Interviewer: A tyrosine on a loop just past a helix marks this site on our target, a helix-turn-helix protein from Alphaproteobacteria.

The target sequence: MTPAEISEARRTLSLTQGQLAAVMGLRGPAAISEWESGKRSPDGRSVRLIEAYLAGYRPGDWPI

The starting nanobody: QVQLVESGGRLVQTGGSLRLSCAASGDVDSIKNDGWFRQAPGKEREFVAAILIYYGATYYADSVAGRFTISRDNAKNTVALQMNSLKPEDTAIYYCAATARSERRGYIQYWGQGTQVTVSS

Folding the sequences together gives this model.
């Protein structure tokens, strides 16, 4: 996933960076921010999880 | 644009099995993942299963895990839902869904018209 694709996915899901980090089990929004700026790339597990959310998969702690 | 057409919904007895199919046409190269949702009378539409095209990874709602299997034929752009050990609670309209990415609009979700599955006691 490119930085732009990650931002588009998060916007489609209607989540803040902090909310996306929380449902992915990350410590905070910094990882999402670095992915969206291109400073770091997400690992394959993170990409698959974001794509699963886009497909409709929802963990129990989804904020809405 | 992507068009989705479901098939295979019918009446089955409790404990029975059923295979749903969904054919995608149009801009099929834009599709990133496919899924199934269902809506029972008087209830909200709920997620059933998804498959990620590139990774092949599958995801299931807890209520169907171990009983339903999603699969995809990438050459034909068809997705299937094998439903085993059916219960009356599985009675719903089943919708095929696809998530595509457009350069202009980002992620877009497309829906089929639905196919009725009825599980009798």
């Amino acid at each position: 996933m490119t930085p732009a694709e990650i931002s588009e996915a998060r916007r489609t899901l209607s989540l803040t960076q902090g909310q996306l980090a929380a449902v992915m089990g990350l410590r905070g929004p910094a990882a999402i921010s670095e992915w969206e700026s291109g400073k770091r790339s997400p690992d394959g597990r993170s990409v698959r999880l974001i794509e699963a959310y886009l497909a409709g998969y929802r963990p129990g702690d989804w904020p809405i | 644009q992507v068009q989705l057409v479901e098939s295979g919904g019918r009446l089955v007895q409790t404990g029975g099995s059923l295979r749903l199919s969904c054919a995608a046409s149009g801009d099929v190269d834009s599709i990133k993942n496919d899924g199934w949702f269902r809506q029972a009378p008087g209830k909200e539409r709920e997620f059933v299963a998804a498959i990620l095209i590139y990774y092949g990874a599958t995801y299931y709602a807890d209520s169907v895990a171990g009983r339903f299997t999603i699969s995809r034929d990438n050459a034909k752009n068809t997705v299937a839902l094998q439903m085993n050990s059916l219960k009356p609670e599985d009675t719903a309209i089943y919708y095929c869904a696809a998530t595509a990415r457009s350069e202009r609009r980002g992620y877009i979700q497309y829906w089929g018209q639905g196919t009725q599955v009825t599980v009798s006691s």

How do they meet?

Designer: Every structure and outcome here is a model's prediction, not an experimental finding. Numbering is sequential along each chain, with no antibody scheme. That tyrosine, target Tyr57, lies against binder Phe47 in the framework and Tyr59 in CDR2, while all three CDR loops reach the target's helices. Each mutant is built on and compared with the best design so far, the incumbent.

Interviewer: Would Asn33Phe+Tyr107Met be a gain or a loss for binding?

Designer: A large predicted loss. In CDR1, Asn33 hydrogen-bonds to the backbone of target Glu51; in CDR3, Tyr107 covers target Glu8, Ala9, Thr12 and Leu54. The mutant cannot be placed reliably, so its contacts are unknown.

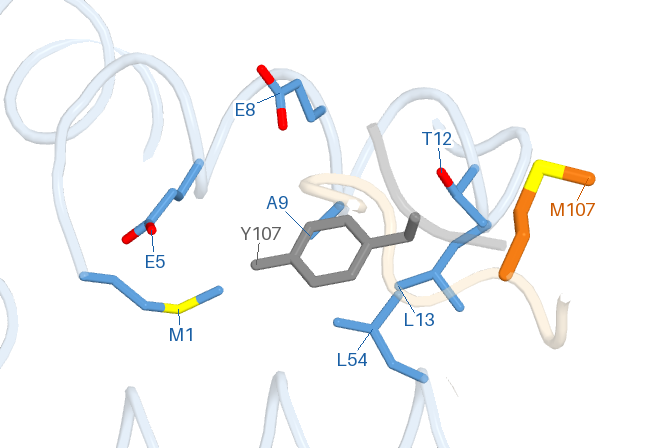
Tyr107Met overlaid on the incumbent's pose, old side chain gray and new orange, with target residues including Glu8 and Leu54 in blue. Throughout, dashed lines are the polar contacts of just the one model drawn; the text counts only contacts that most of the models share.

Interviewer: How would you characterise Tyr59Trp+Arg101Thr?

Designer: Unfavourable: predicted binding suffers. Trp59 adds target Leu49 to its contacts with Ala52 and Tyr57, but CDR3 loses Arg101's salt bridges to target Glu5 and Glu8, which may outweigh the extra packing.

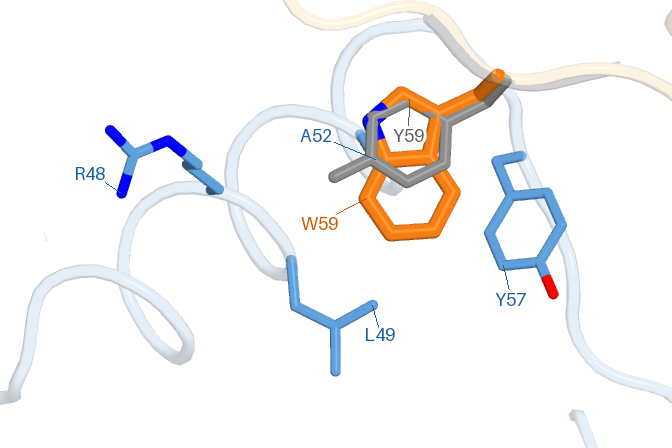
Tyr59Trp beside target Leu49, Ala52 and Tyr57.

Interviewer: Does Tyr55Ile+Tyr107Gly outperform the incumbent?

Designer: No, it is predicted to underperform badly. In CDR2, Ile55 keeps target Arg48 but loses Val47, while Gly107 only grazes target Thr12 and Leu54. The binder shifts, gaining a salt bridge from Lys32 to target Glu51 but losing its hydrogen bonds from Asn33 and Thr99 to the target backbone.

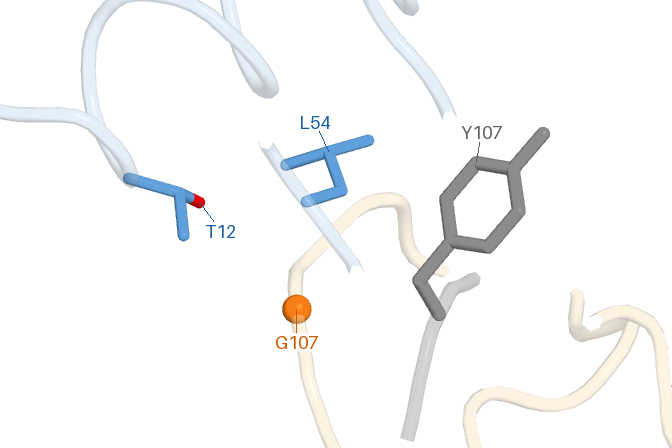
Tyr107Gly near target Thr12 and Leu54, with the old binder overlaid on the new pose.

Interviewer: Is Tyr59Phe+Arg101Gln+Tyr107Phe a gain or a loss?

Designer: A modelled loss. Both phenylalanines keep the tyrosines' partners, but Gln101 offers just a hydrogen bond to target Glu5 in place of the salt bridges. The missing charge or hydroxyls could be responsible.

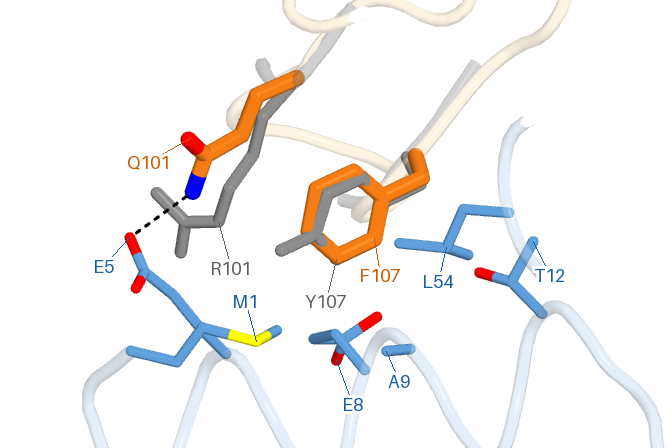
Tyr107Phe+Arg101Gln beside target Glu5, Glu8 and Leu54.

Interviewer: What is the effect of Tyr59Phe+Tyr107His?

Designer: Very unfavourable in the prediction, with no dependable pose. The previous mutant docks with Phe59, so I suspect the smaller, more polar histidine covers target Ala9 and Leu54 poorly.

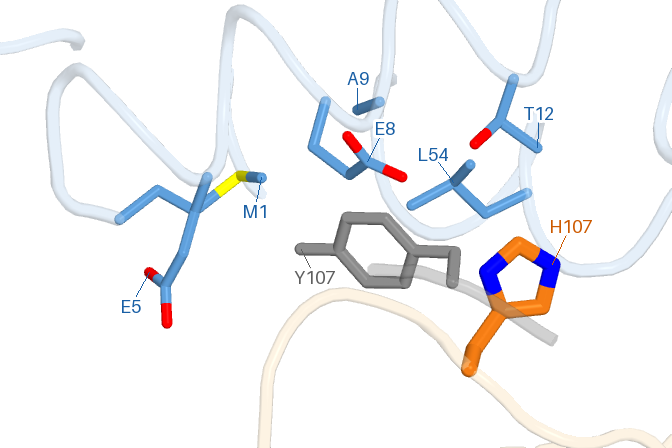
Tyr107His near target Glu8, Ala9 and Leu54.

Interviewer: Does Tyr59Asp+Gly106Tyr beat the incumbent?

Designer: No, predicted binding is far worse, and the placement is uncertain. Aspartate puts charge where a ring meets target Ala52 and Tyr57, and tyrosine may crowd CDR3 where Gly106 skims target Glu8.

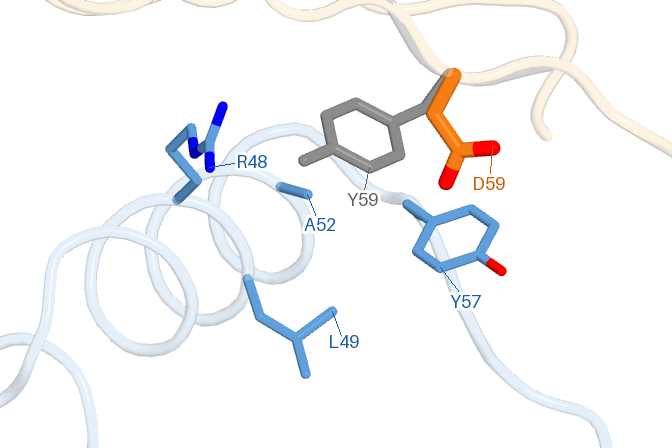
Tyr59Asp overlaid on the incumbent's pose, near target Ala52 and Tyr57.

Interviewer: Would Ala50Ile+Tyr107Phe be a gain or a loss?

Designer: A predicted loss. In CDR2, Ile50 firms up a faint contact with target Ala55, and other contacts appear nearby, while Phe107 loses target Thr12. The contacts, mostly gains, don't explain the result.

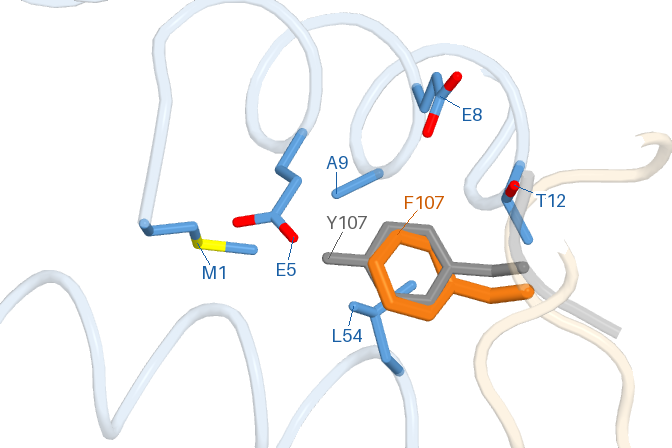
Tyr107Phe beside target Glu8, Ala9, Thr12 and Leu54.

Interviewer: Characterise Leu52His+Arg101His+Tyr107Arg.

Designer: Unfavourable: computed binding suffers greatly, and no trustworthy pose emerges. The mutations replace CDR2's Leu52, which rests against target Arg48 and Glu51, along with CDR3's bridging arginine and packing tyrosine. Their effects can't be separated.

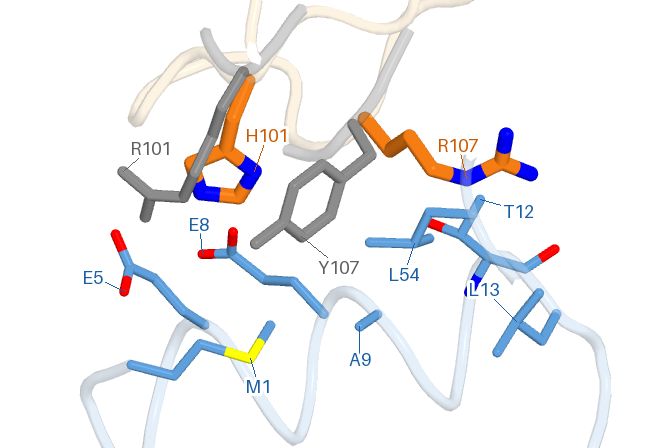
Tyr107Arg+Arg101His overlaid on the incumbent's pose, near target Glu5, Glu8 and Leu54.

Interviewer: Does Asn33Leu+Gly106Pro+Tyr107Asp outperform the incumbent?

Designer: No, it falls far short in the model, without a settled pose. Leucine cannot make asparagine's side-chain hydrogen bond, proline constrains CDR3, and aspartate may repel target Glu8.

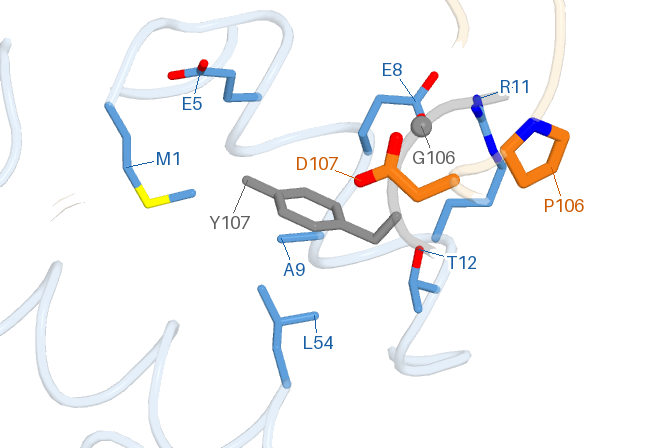
Tyr107Asp+Gly106Pro near target Glu5, Glu8 and Thr12.

Interviewer: Is Leu52Tyr+Tyr107Trp a gain or a loss?

Designer: A large predicted loss, with no reliable docking. Both side chains grow, one by target Arg48 and Glu51, the other by Ala9 and Leu54. This pair alone cannot show which matters.

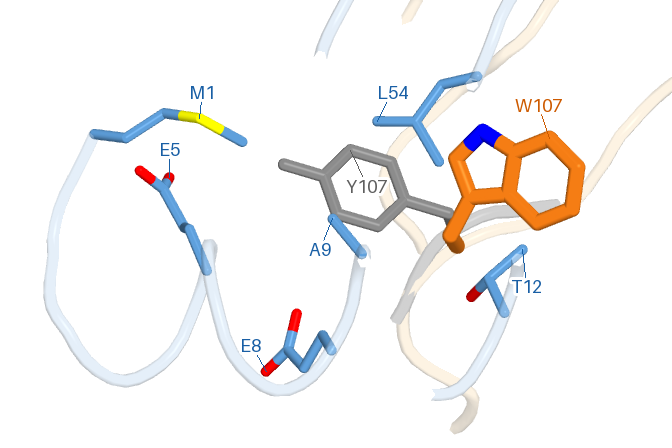
Tyr107Trp overlaid on the incumbent's pose, near target Ala9 and Leu54.

Interviewer: How does Leu52Phe+Tyr59Arg affect binding?

Designer: Very unfavourably, as modelled, and again the pose is unresolved. A ring may fit poorly at binder position 52, and arginine gives up aromatic packing against target Tyr57.

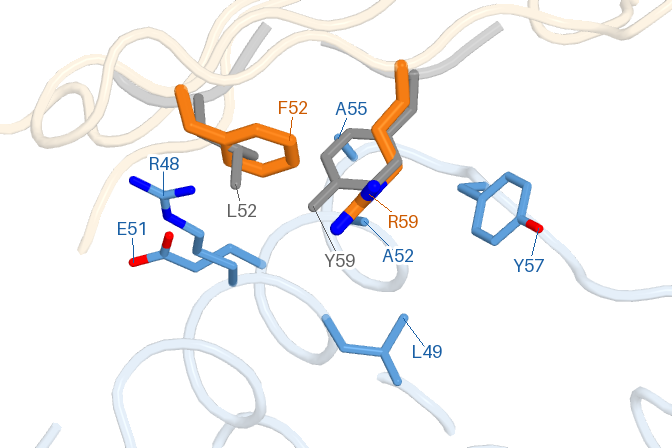
Leu52Phe+Tyr59Arg near target Arg48, Glu51 and Tyr57.

Interviewer: Does Arg101Tyr+Tyr107Trp beat the incumbent?

Designer: Yes, it is predicted to bind better and becomes the incumbent. Tyr101 trades the salt bridges for packing against target Glu5 and Glu8. Trp107 loses target Thr12 but adds Met1 and Glu5, hydrogen-bonding to the latter's backbone. Broad rings seem to suit the glutamates' carbon stems, and the earlier loss with Trp107 now points toward Leu52Tyr, though Tyr101 may also matter.

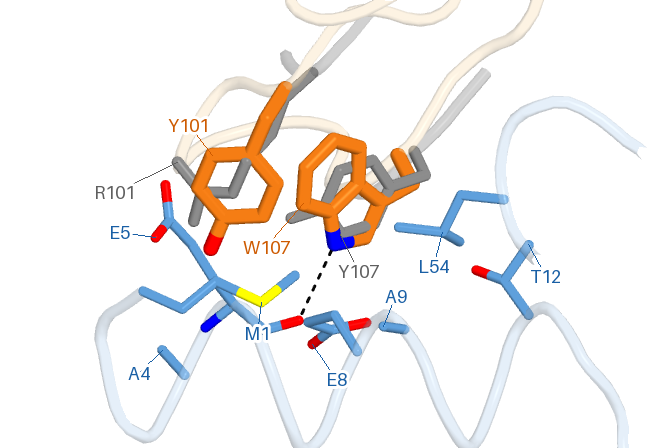
Arg101Tyr+Tyr107Trp beside target Met1, Glu5, Glu8 and Leu54.

Interviewer: Would Tyr55Arg+Thr99Ser+Tyr101Ile be a gain or a loss?

Designer: A large computed loss, with no convincing placement. Arg55 may repel target Arg48, and Ile101 removes the ring lying on target Glu5 and Glu8. CDR3's Thr99 has only faint contacts to lose.

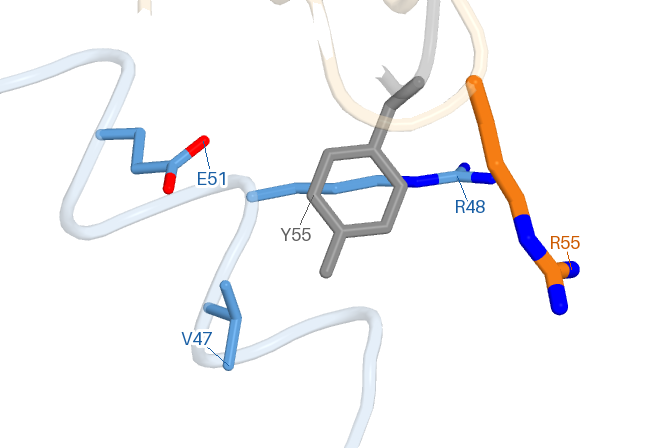
Tyr55Arg near target Val47, Arg48 and Glu51.

Interviewer: Characterise Lys32Arg+Tyr54Lys+Gln109Arg.

Designer: Favourable: predicted binding improves, and all three mutations carry forward. Glancing contacts give way to a salt bridge from CDR1's Arg32 to target Glu5 and a hydrogen bond from CDR3's Arg109 to the backbone of target Leu54. Carbonyls near a helix end often welcome such donors. Binder position 54, in CDR2, makes no lasting contact before or after.

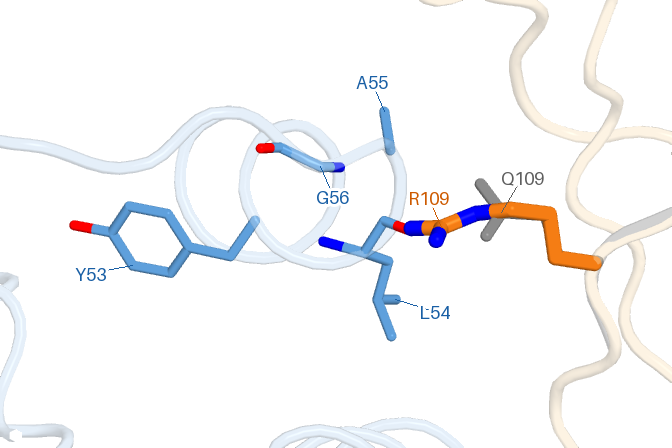
Gln109Arg beside target Leu54 and Ala55.

Interviewer: Does Thr99Val+Arg109Leu outperform the incumbent?

Designer: No, it is predicted to underperform. Val99 settles against target Leu54 and binder Tyr101 gains a hydrogen bond to target Glu8, but Leu109 loses the backbone bond, plausibly the greater cost.

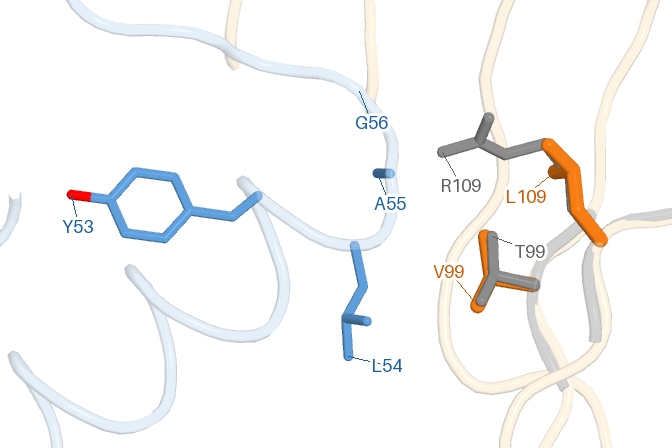
Thr99Val+Arg109Leu near target Leu54 and Ala55.

Interviewer: Is Leu52Gln+Tyr101Arg a gain or a loss?

Designer: A large modelled loss, leaving the pose uncertain. Arg101 replaces a ring against target Glu5, but the starting design docks with it, so I suspect the loss of leucine's nonpolar packing against target Arg48 and Glu51.

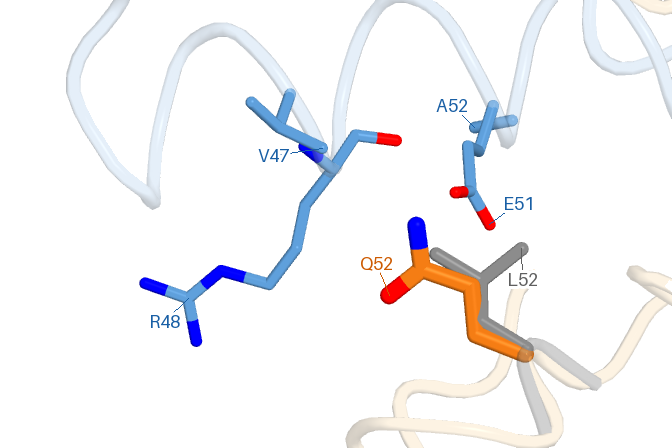
Leu52Gln overlaid on the incumbent's pose, near target Arg48 and Glu51.

Interviewer: What is the effect of Asn33Arg+Thr99Asp?

Designer: Very unfavourable for predicted binding, with no clear docking. Both bring charge near target Leu54 and Ala55, a nonpolar patch where burying it is probably costly.

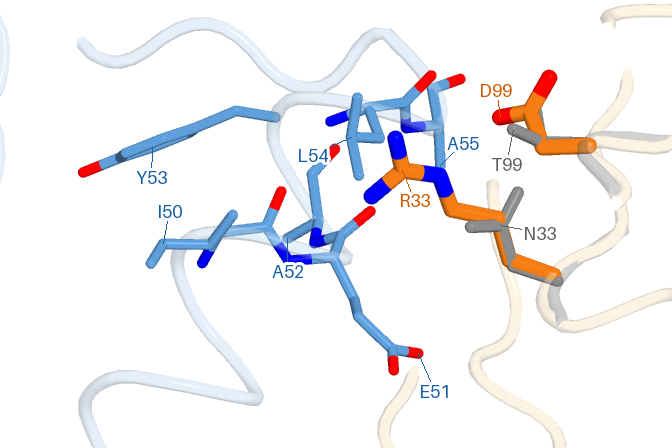
Asn33Arg+Thr99Asp overlaid on the incumbent's pose, near target Glu51, Leu54 and Ala55.

Interviewer: Does Asn33Ala+Ala57Ser beat the incumbent?

Designer: Yes, it does better in the prediction, and both mutations stay. Ala33 gives up the hydrogen bond to target Glu51 and only brushes Ala55, while CDR2's Ser57 just reaches target Arg48. Binder Thr99 now rests on target Leu54, and binder Tyr101 hydrogen-bonds to target Glu8. Perhaps the smaller residue lets CDR3 settle, though neither mutation is tested alone.

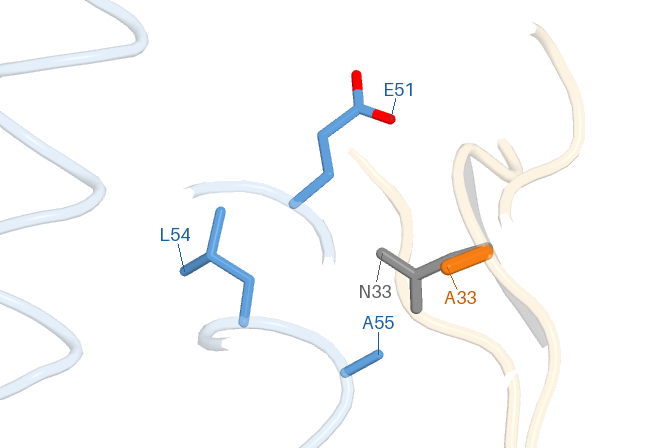
Asn33Ala beside target Glu51, Leu54 and Ala55.

Interviewer: Would Ala50Leu+Leu52Val+Tyr59Arg be a gain or a loss?

Designer: A predicted loss. Leu50 gains packing against target Ala52, Ala55 and Tyr57, and binder Arg32 bridges to target Glu51. However, Val52 loses target Arg48 and Arg59 loses target Ala52, which apparently matters more.

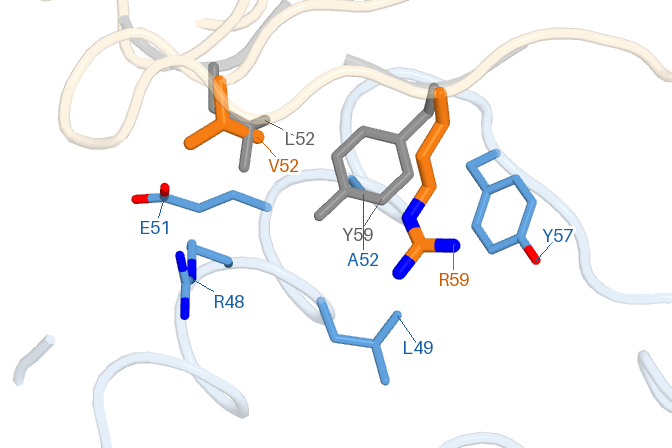
Leu52Val+Tyr59Arg near target Arg48, Glu51, Ala52 and Tyr57.

Interviewer: Which design is best overall?

Designer: The one carrying Lys32Arg+Asn33Ala+Tyr54Lys+Ala57Ser+Arg101Tyr+Tyr107Trp+Gln109Arg. It is predicted to bind far better than the start, with a confidently modelled interface.

Its sequence: QVQLVESGGRLVQTGGSLRLSCAASGDVDSIRADGWFRQAPGKEREFVAAILIKYGSTYYADSVAGRFTISRDNAKNTVALQMNSLKPEDTAIYYCAATAYSERRGWIRYWGQGTQVTVSS

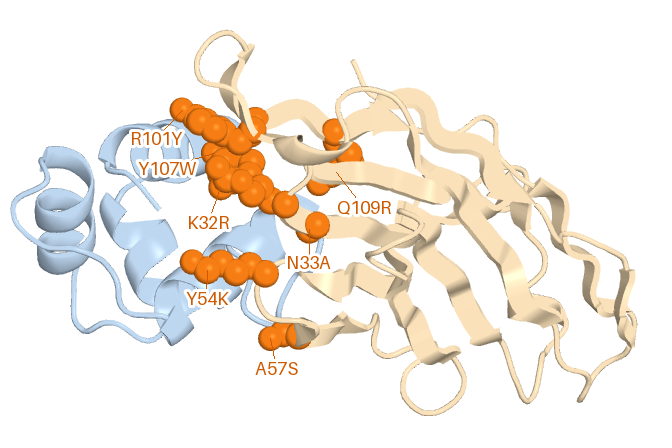
The whole final complex, target pale blue and binder pale orange, with side chains that differ from the start as orange spheres.

Interviewer: What does this target want from a binder?

Designer: The predictions favour paired aromatics in CDR3: Tyr101 on target Glu5 and Glu8, and Trp107 spanning target Met1, Ala9 and Leu54. They favour keeping binder Leu52 and Tyr55 against target Arg48, binder Phe47 and Tyr59 against target Tyr57, and binder Thr99 against target Leu54. Arginines at 32 and 109 add polar links to target Glu5 and the Leu54 backbone, although Arg109 sits near the like charge of target Arg58.

Because the mutations come in groups, the warnings are inferences. The predictions disfavour bulk at binder position 33, replacing Leu52, charge at 55, 59 or 99, and small or non-aromatic side chains at 107.